The starting design is a 67-residue minibinder that lays two helices across several strands and loops of the WWE domain of the human triacylglycerol hydrolase DDHD2.

Target sequence: DMDAGSLYEPVSPHWFYCKIIDSKETWIPFNSEDSQQLEEAYSSGKGCNGRVVPTDGGRYDVHLGERMRYAVYWDELASEVRR

Starting binder sequence: MSAEEREDREDLAFLQSGQKILLAYLRPEAAENGFSESEQREVSRRIFAILLQLLAIRREAREAAQQ

Binder L23 and A30 in helix 1, with R27 between them, join Q40, V43 and S44 in helix 2 around the target's loop residue W74. Binder L12, L15, F48 and L52 meet target Y70, while binder Q16 and Q19 hydrogen-bond to the backbone of target A78. Salt bridges link binder E4 and D8 to target R67, binder R9 to target E25, and binder R41 to target D61.

All structures and binding effects described here are computational predictions, not measurements. Mutations always refer to the binder. Each variant is built on and compared with the reference, the best design so far, which is initially the starting design.

R41H+R45N+F48W weakens predicted binding. In helix 2, H41 replaces the arginine's salt bridge to target D61 with a hydrogen bond, and N45 leaves target V52 to hydrogen-bond with D61 and H63. Binder W48 keeps the phenylalanine's partners. Losing a charge pair and a nonpolar contact may outweigh the new hydrogen bonds.

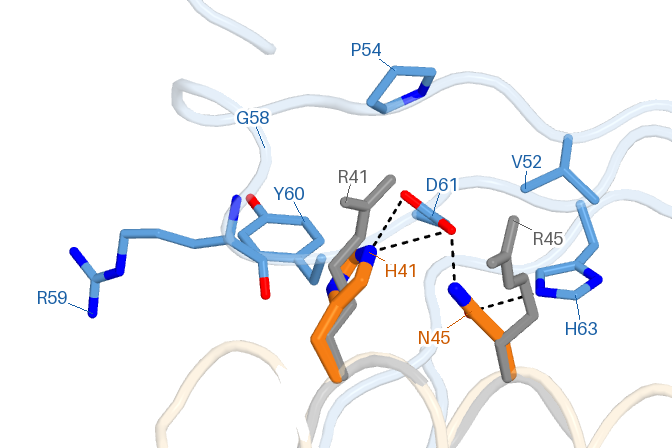
R41H and R45N near target V52, D61 and H63, with old side chains gray, new ones orange and target residues blue. Each close-up shows one of several predicted models, with close polar atoms joined by dashes; some don't hold up in repeat predictions, and the text doesn't count them.

With K20R+R45I+A49Q, predicted binding is stronger. Binder R20 rests against target L77, which the lysine only grazes, and binder I45 contacts target V72 as well as V52. Position 49 stays marginal. A branched hydrocarbon plausibly suits the two valines, although no mutation is isolated here. This variant becomes the reference.

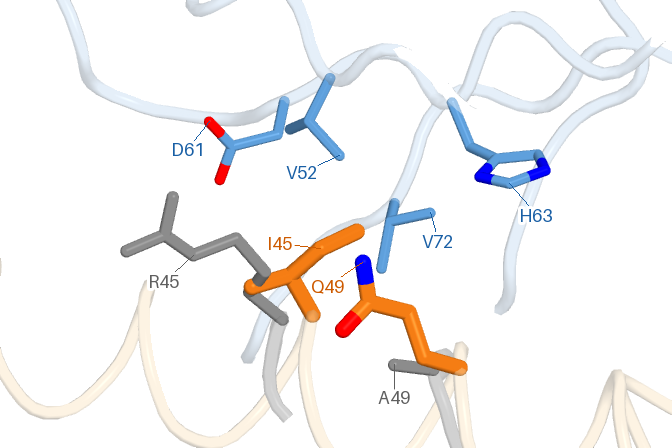
R45I and A49Q beside target V52, D61, H63 and V72.

D11Y+R20T+R59E makes predicted binding much weaker. The mutations remove the acid that pairs with target R67 in the reference, shorten the side chain lying on target L77, and reverse a positive charge near R67. The complex cannot be modelled reliably, so what the new residues do is unknown.

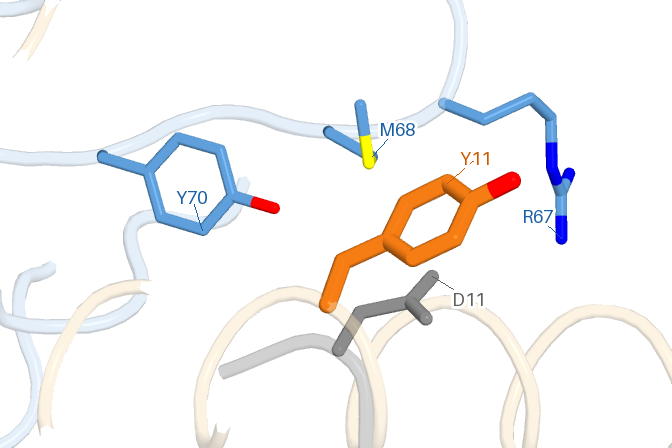
D11Y with target R67, M68 and Y70.

S44N alone gives weaker predicted binding. The asparagine stays against target W74 and adds a hydrogen bond to the backbone of Y73. Elsewhere, binder D11 loses its salt bridge to target R67 and binder R20 leaves target L77, suggesting that the longer side chain shifts how the helices sit.

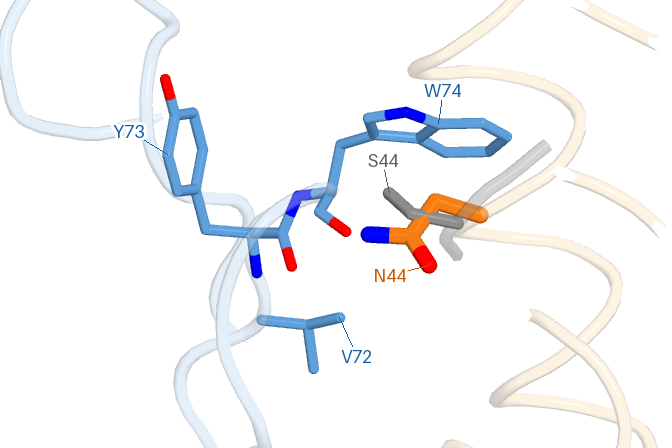
S44N next to target V72, Y73 and W74.

Q49F strengthens predicted binding. Where glutamine only brushes target V52, phenylalanine packs against it, probably extending the nonpolar cover that binder I45 provides one helical turn away. F49 is carried into the new reference.

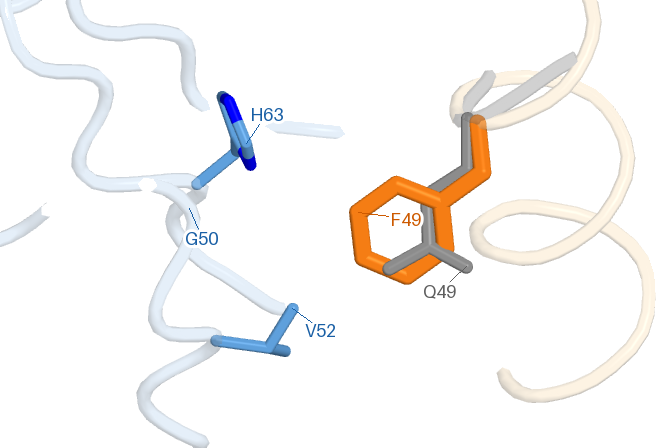
Q49F near target G50, V52 and H63.

For S44N+F49Q+L54R, predicted binding is much weaker. Binder Q49 contacts target H63 instead of V52, and N44 exchanges a backbone hydrogen bond with target W74 for one with E76. Binder L23 also slips off W74. Position 54 has no consistent partner before or after, so disturbed packing at V52 and W74 is the more visible candidate for the loss.

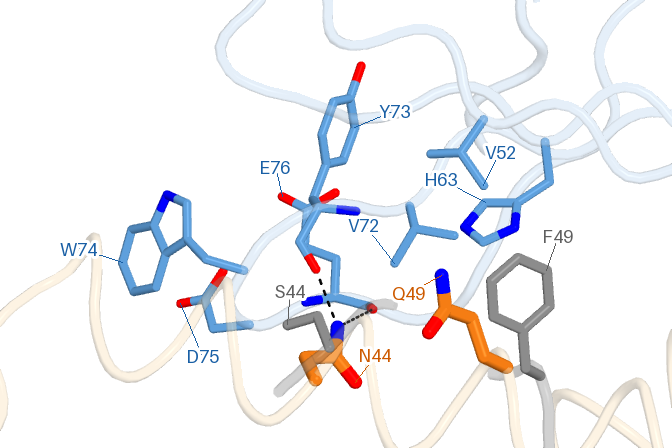
S44N and F49Q with target V52, H63 and residues V72 to E76.

S44N+F49Q+R59I+E63D also gives much weaker predicted binding. Binder Q49 only skims target V52, N44 keeps the backbone hydrogen bond to target W74 but not Y73, and binder L23 and A30 both lose W74. Neither I59 nor D63 engages the target steadily. Removing a positive charge near target R67 apparently does not compensate.

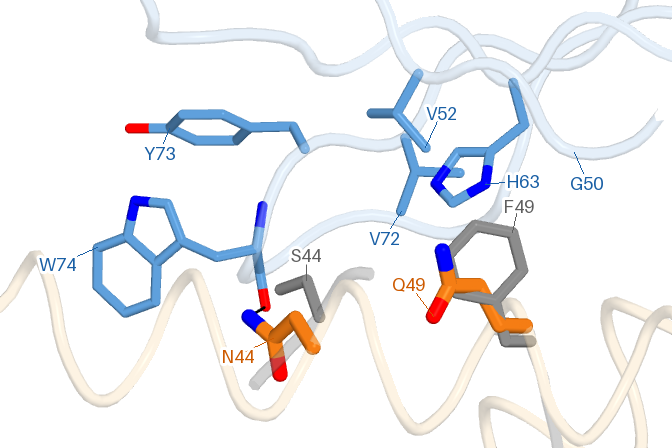
S44N and F49Q with target V52, H63, Y73 and W74.

Q16M+R20E+L26W+A30V greatly weakens predicted binding. These helix 1 positions face target W74, L77 and A78 in the reference. Methionine cannot reproduce the glutamine's hydrogen bond to the A78 backbone, and larger residues may crowd W74, but no dependable binding arrangement emerges to support either explanation.

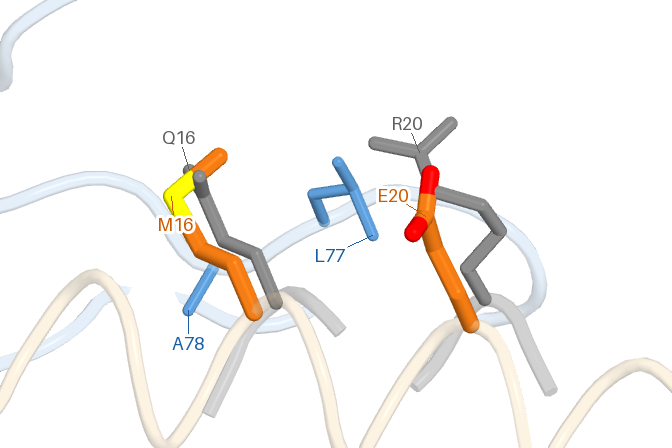
Q16M and R20E beside target L77 and A78.

With L23I+R27H+S44V+F49L, predicted binding is far weaker. The first three mutations alter side chains surrounding target W74, including those that hydrogen-bond to its backbone, and the fourth removes the ring on target V52. The binder's placement is uncertain, so disruption of the W74 pocket remains an inference.

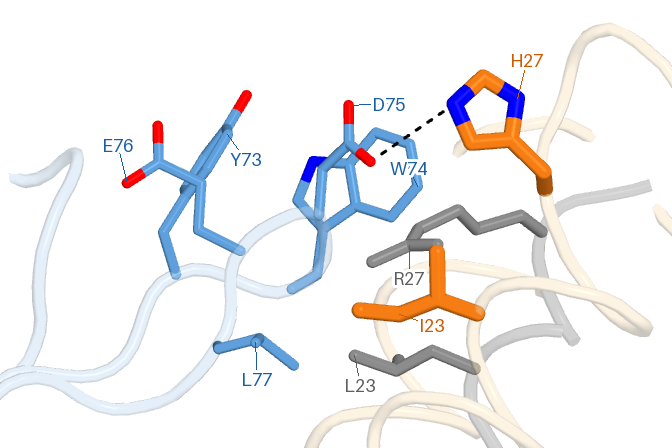
L23I and R27H along target residues Y73 to L77.

Q40K+F48M+R59I leaves predicted binding much weaker. In the reference, binder Q40 touches target W74, binder F48 spans target Y70, V72 and A78, and binder R59 lies near target R67. Flexible methionine may fill the central site less well than a ring, but the modelled complex is too uncertain to apportion the loss.

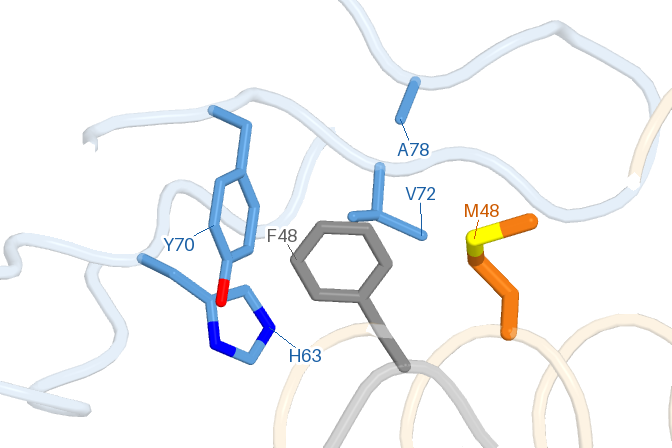
F48M among target H63, Y70, V72 and A78.

Q40K by itself makes predicted binding much weaker. Lysine still touches target W74, but binder L23 loses that contact and binder R27 loses its hydrogen bond to the W74 backbone. The salt bridge from binder D11 to target R67 also goes. In this background, lysine seems to unsettle the neighbouring contacts.

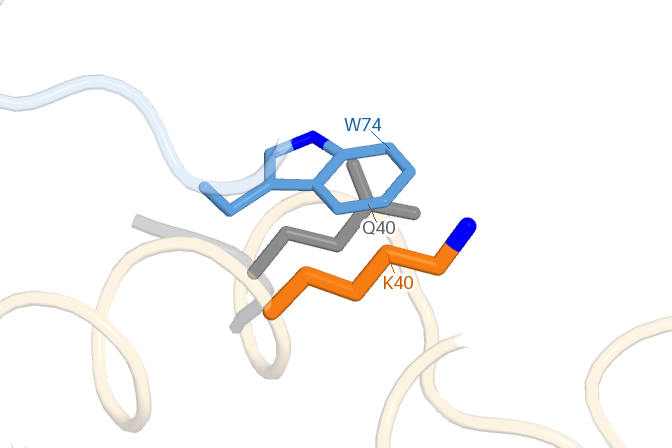
Q40K beside target W74.

For E7W+L15W+V43I+L52S, predicted binding is far weaker. Bulky rings replace side chains near target R67 and Y70, a residue on target W74 grows, and a small polar serine replaces the leucine on target H63. Crowding and lost packing are both plausible, though the prediction settles on no trustworthy arrangement.

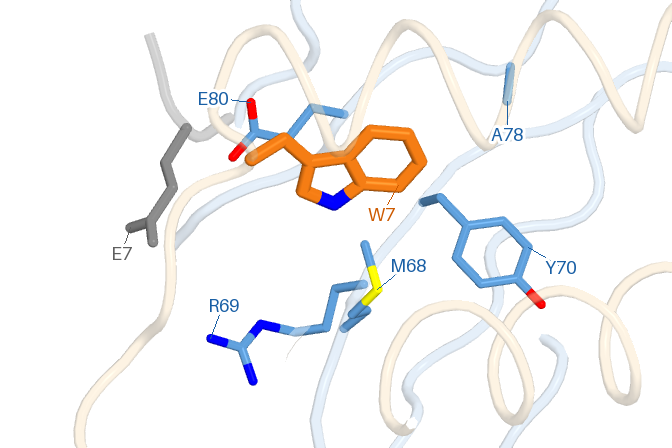
E7W near target M68, Y70 and E80, with the old binder superimposed on the new pose.

F35W+Q40K+S44N+F49Q yields stronger predicted binding. In the binder's loop, W35 reaches target W74, whereas F35 has no steady partner. Binder K40 and N44 remain on W74, Q49 largely releases target V52, and binder F48 and L52 gain target H63 and Y70, respectively. Because Q40K and S44N are each unfavorable alone and F49Q undoes a gain, the added ring may change what the pocket tolerates, but F35W is not tested separately. All four mutations enter the reference.

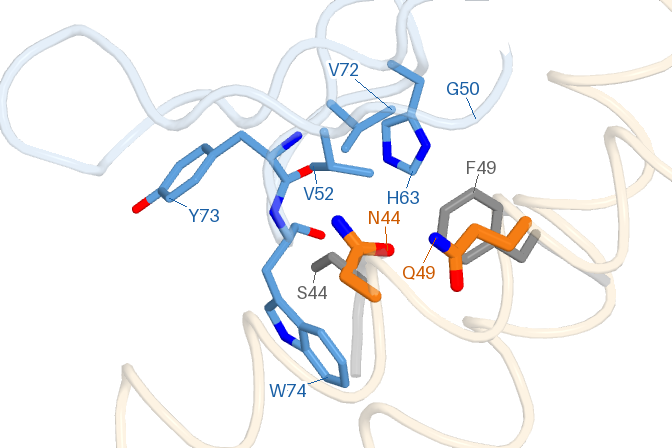
S44N and F49Q near target V52, H63, Y73 and W74.

R27I+R41N+N44V produces much weaker predicted binding. Binder I27 and V44 still contact target W74 but give up hydrogen bonds to the backbones of W74 and Y73. Binder N41 loses both the salt bridge to target D61 and the hydrogen bond to the G58 backbone. Nonpolar contact appears to be a poor substitute for this set of polar anchors.

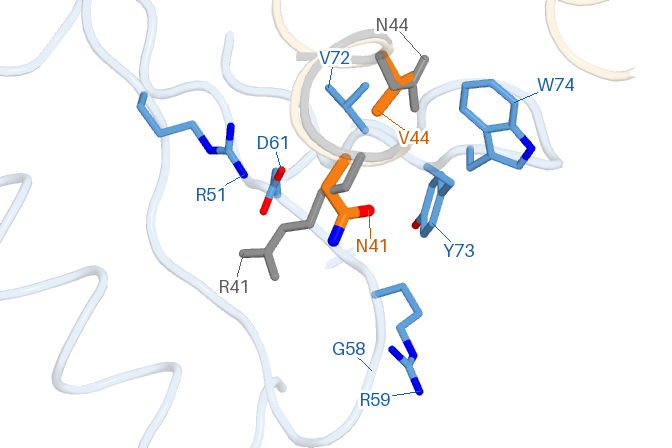
N44V and R41N with target G58, D61, Y73 and W74.

With Q19M+N44K+R59T, predicted binding is again much weaker. The replaced Q19 and N44 hydrogen-bond to the target backbone at A78 and Y73, and binder R59 lies against target R67. Losing the amides may matter, but the new side chains cannot be placed with confidence.

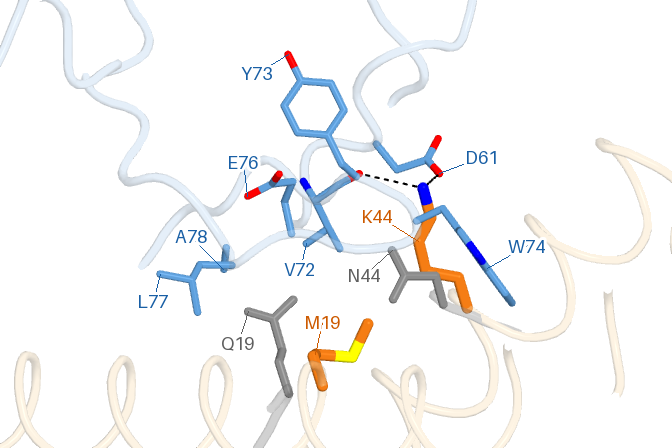
N44K and Q19M near target Y73, W74, L77 and A78.

F48M+R59I+E63D weakens predicted binding. Binder M48 retains target H63 and V72 but loses Y70 and A78. Binder I59 finds target M68, and D63 pairs with target R67, which loses its bridges to binder D8 and D11. The reduced central packing may outweigh the gains at the end of helix 2.

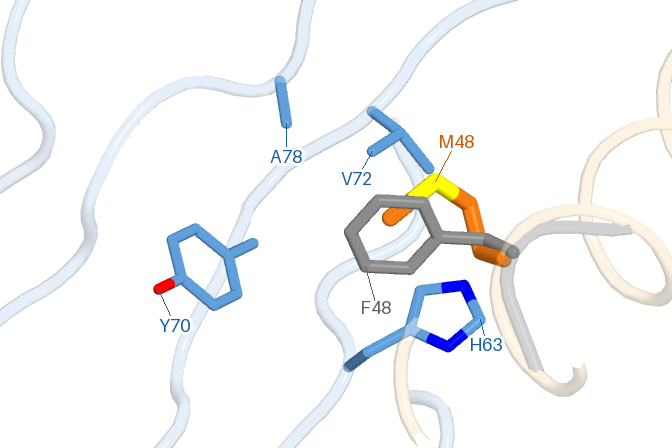
F48M with target H63, Y70, V72 and A78.

D8R+L15V+R59I makes predicted binding slightly stronger. Binder D8 pairs with target R67 but sits near the like-charged E80, whereas R8 forms salt bridges with target E25 and E80. Binder V15 keeps target Y70. Binder I59 rests on target M68 and removes a positive charge beside R67, which now pairs with binder E63. Better charge matching may explain the small gain, and this variant becomes the reference.

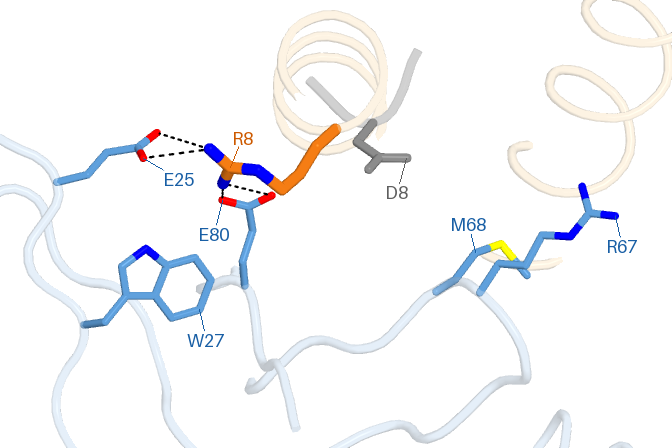
D8R near target E25, R67, M68 and E80.

R8Y+R41W+I45R gives far weaker predicted binding. Aromatic residues replace the arginines that pair with target E25, E80 and D61, and a charged side chain replaces the isoleucine on target V52. The missing salt bridges are a likely cost, although there is no reliable model of the new contacts.

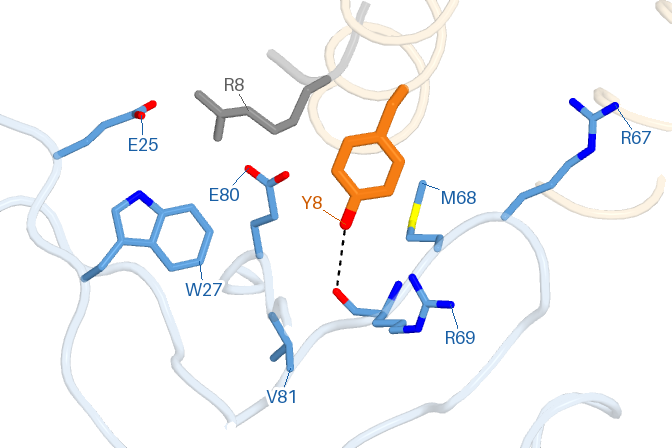
R8Y near target E25, W27, R67 and E80.

For N44S+I45R+Q49D, predicted binding is much weaker. Binder S44 stays on target W74, R45 keeps target V52 and adds a salt bridge to D61, and binder D49 remains peripheral. These local contacts do not explain the loss. It may arise elsewhere, as binder R27 moves from target W74 to D75 and binder R9 loses target E25.

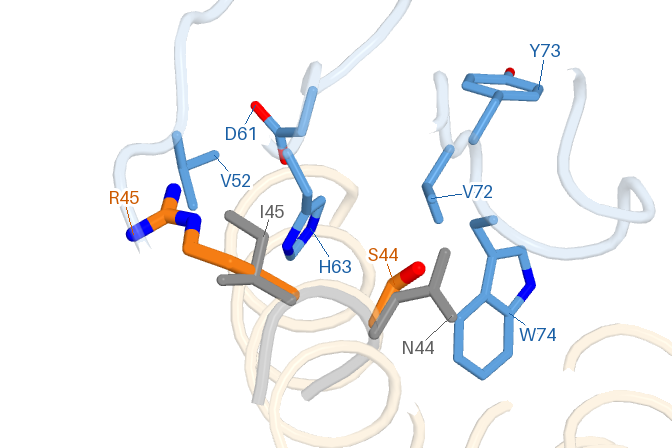
I45R and N44S with target V52, D61 and W74.

The best design overall is the reference established by D8R+L15V+R59I. Relative to the start it carries D8R+L15V+K20R+F35W+Q40K+S44N+R45I+A49Q+R59I. Its predicted binding is much stronger, and its interface is modelled with confidence.

Final binder sequence: MSAEERERREDLAFVQSGQRILLAYLRPEAAENGWSESEKREVNIRIFQILLQLLAIRIEAREAAQQ

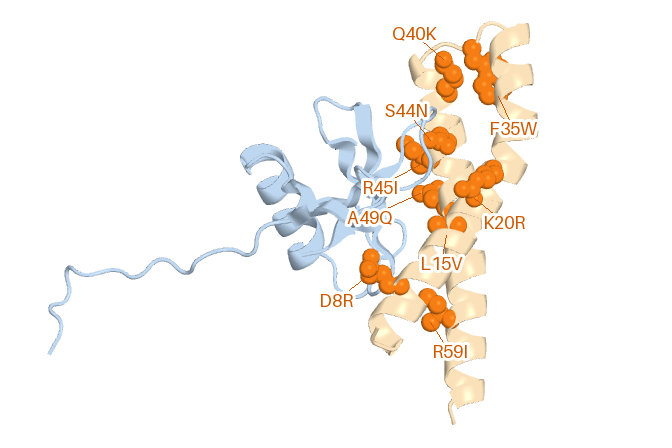
The final complex, with the target pale blue, the binder pale orange and side chains that differ from the start as orange spheres.

The predictions favor a binder that encloses target W74 and hydrogen-bonds to the nearby backbone. Binder L23, A30, W35 and V43 supply nonpolar walls, joined by R27, K40 and N44, although K40 and N44 appear in improved designs only alongside W35. Arginine at binder position 27 holds the W74 backbone, and glutamines at 16 and 19 hold that of target A78.

Across the target's strands, the favored side chains are hydrophobic: phenylalanine at binder position 48 over target H63, Y70 and V72, aliphatic residues at 12, 15, 52 and 55 around target Y70, and isoleucines at 45 and 59 against target V52 and M68. Phenylalanine at 49 helps in one background but is dispensable. Around this core, the predictions favor complementary charges, with binder arginines at 8, 9 and 41 facing target E80, E25 and D61, and binder E63 facing target R67.

The changes to avoid, judged mostly from combined mutations, are replacing binder F48 or R41, returning position 45 to arginine, removing the backbone-binding side chains at 16, 19 and 27, and making any substitution that draws binder L23 or R27 away from target W74.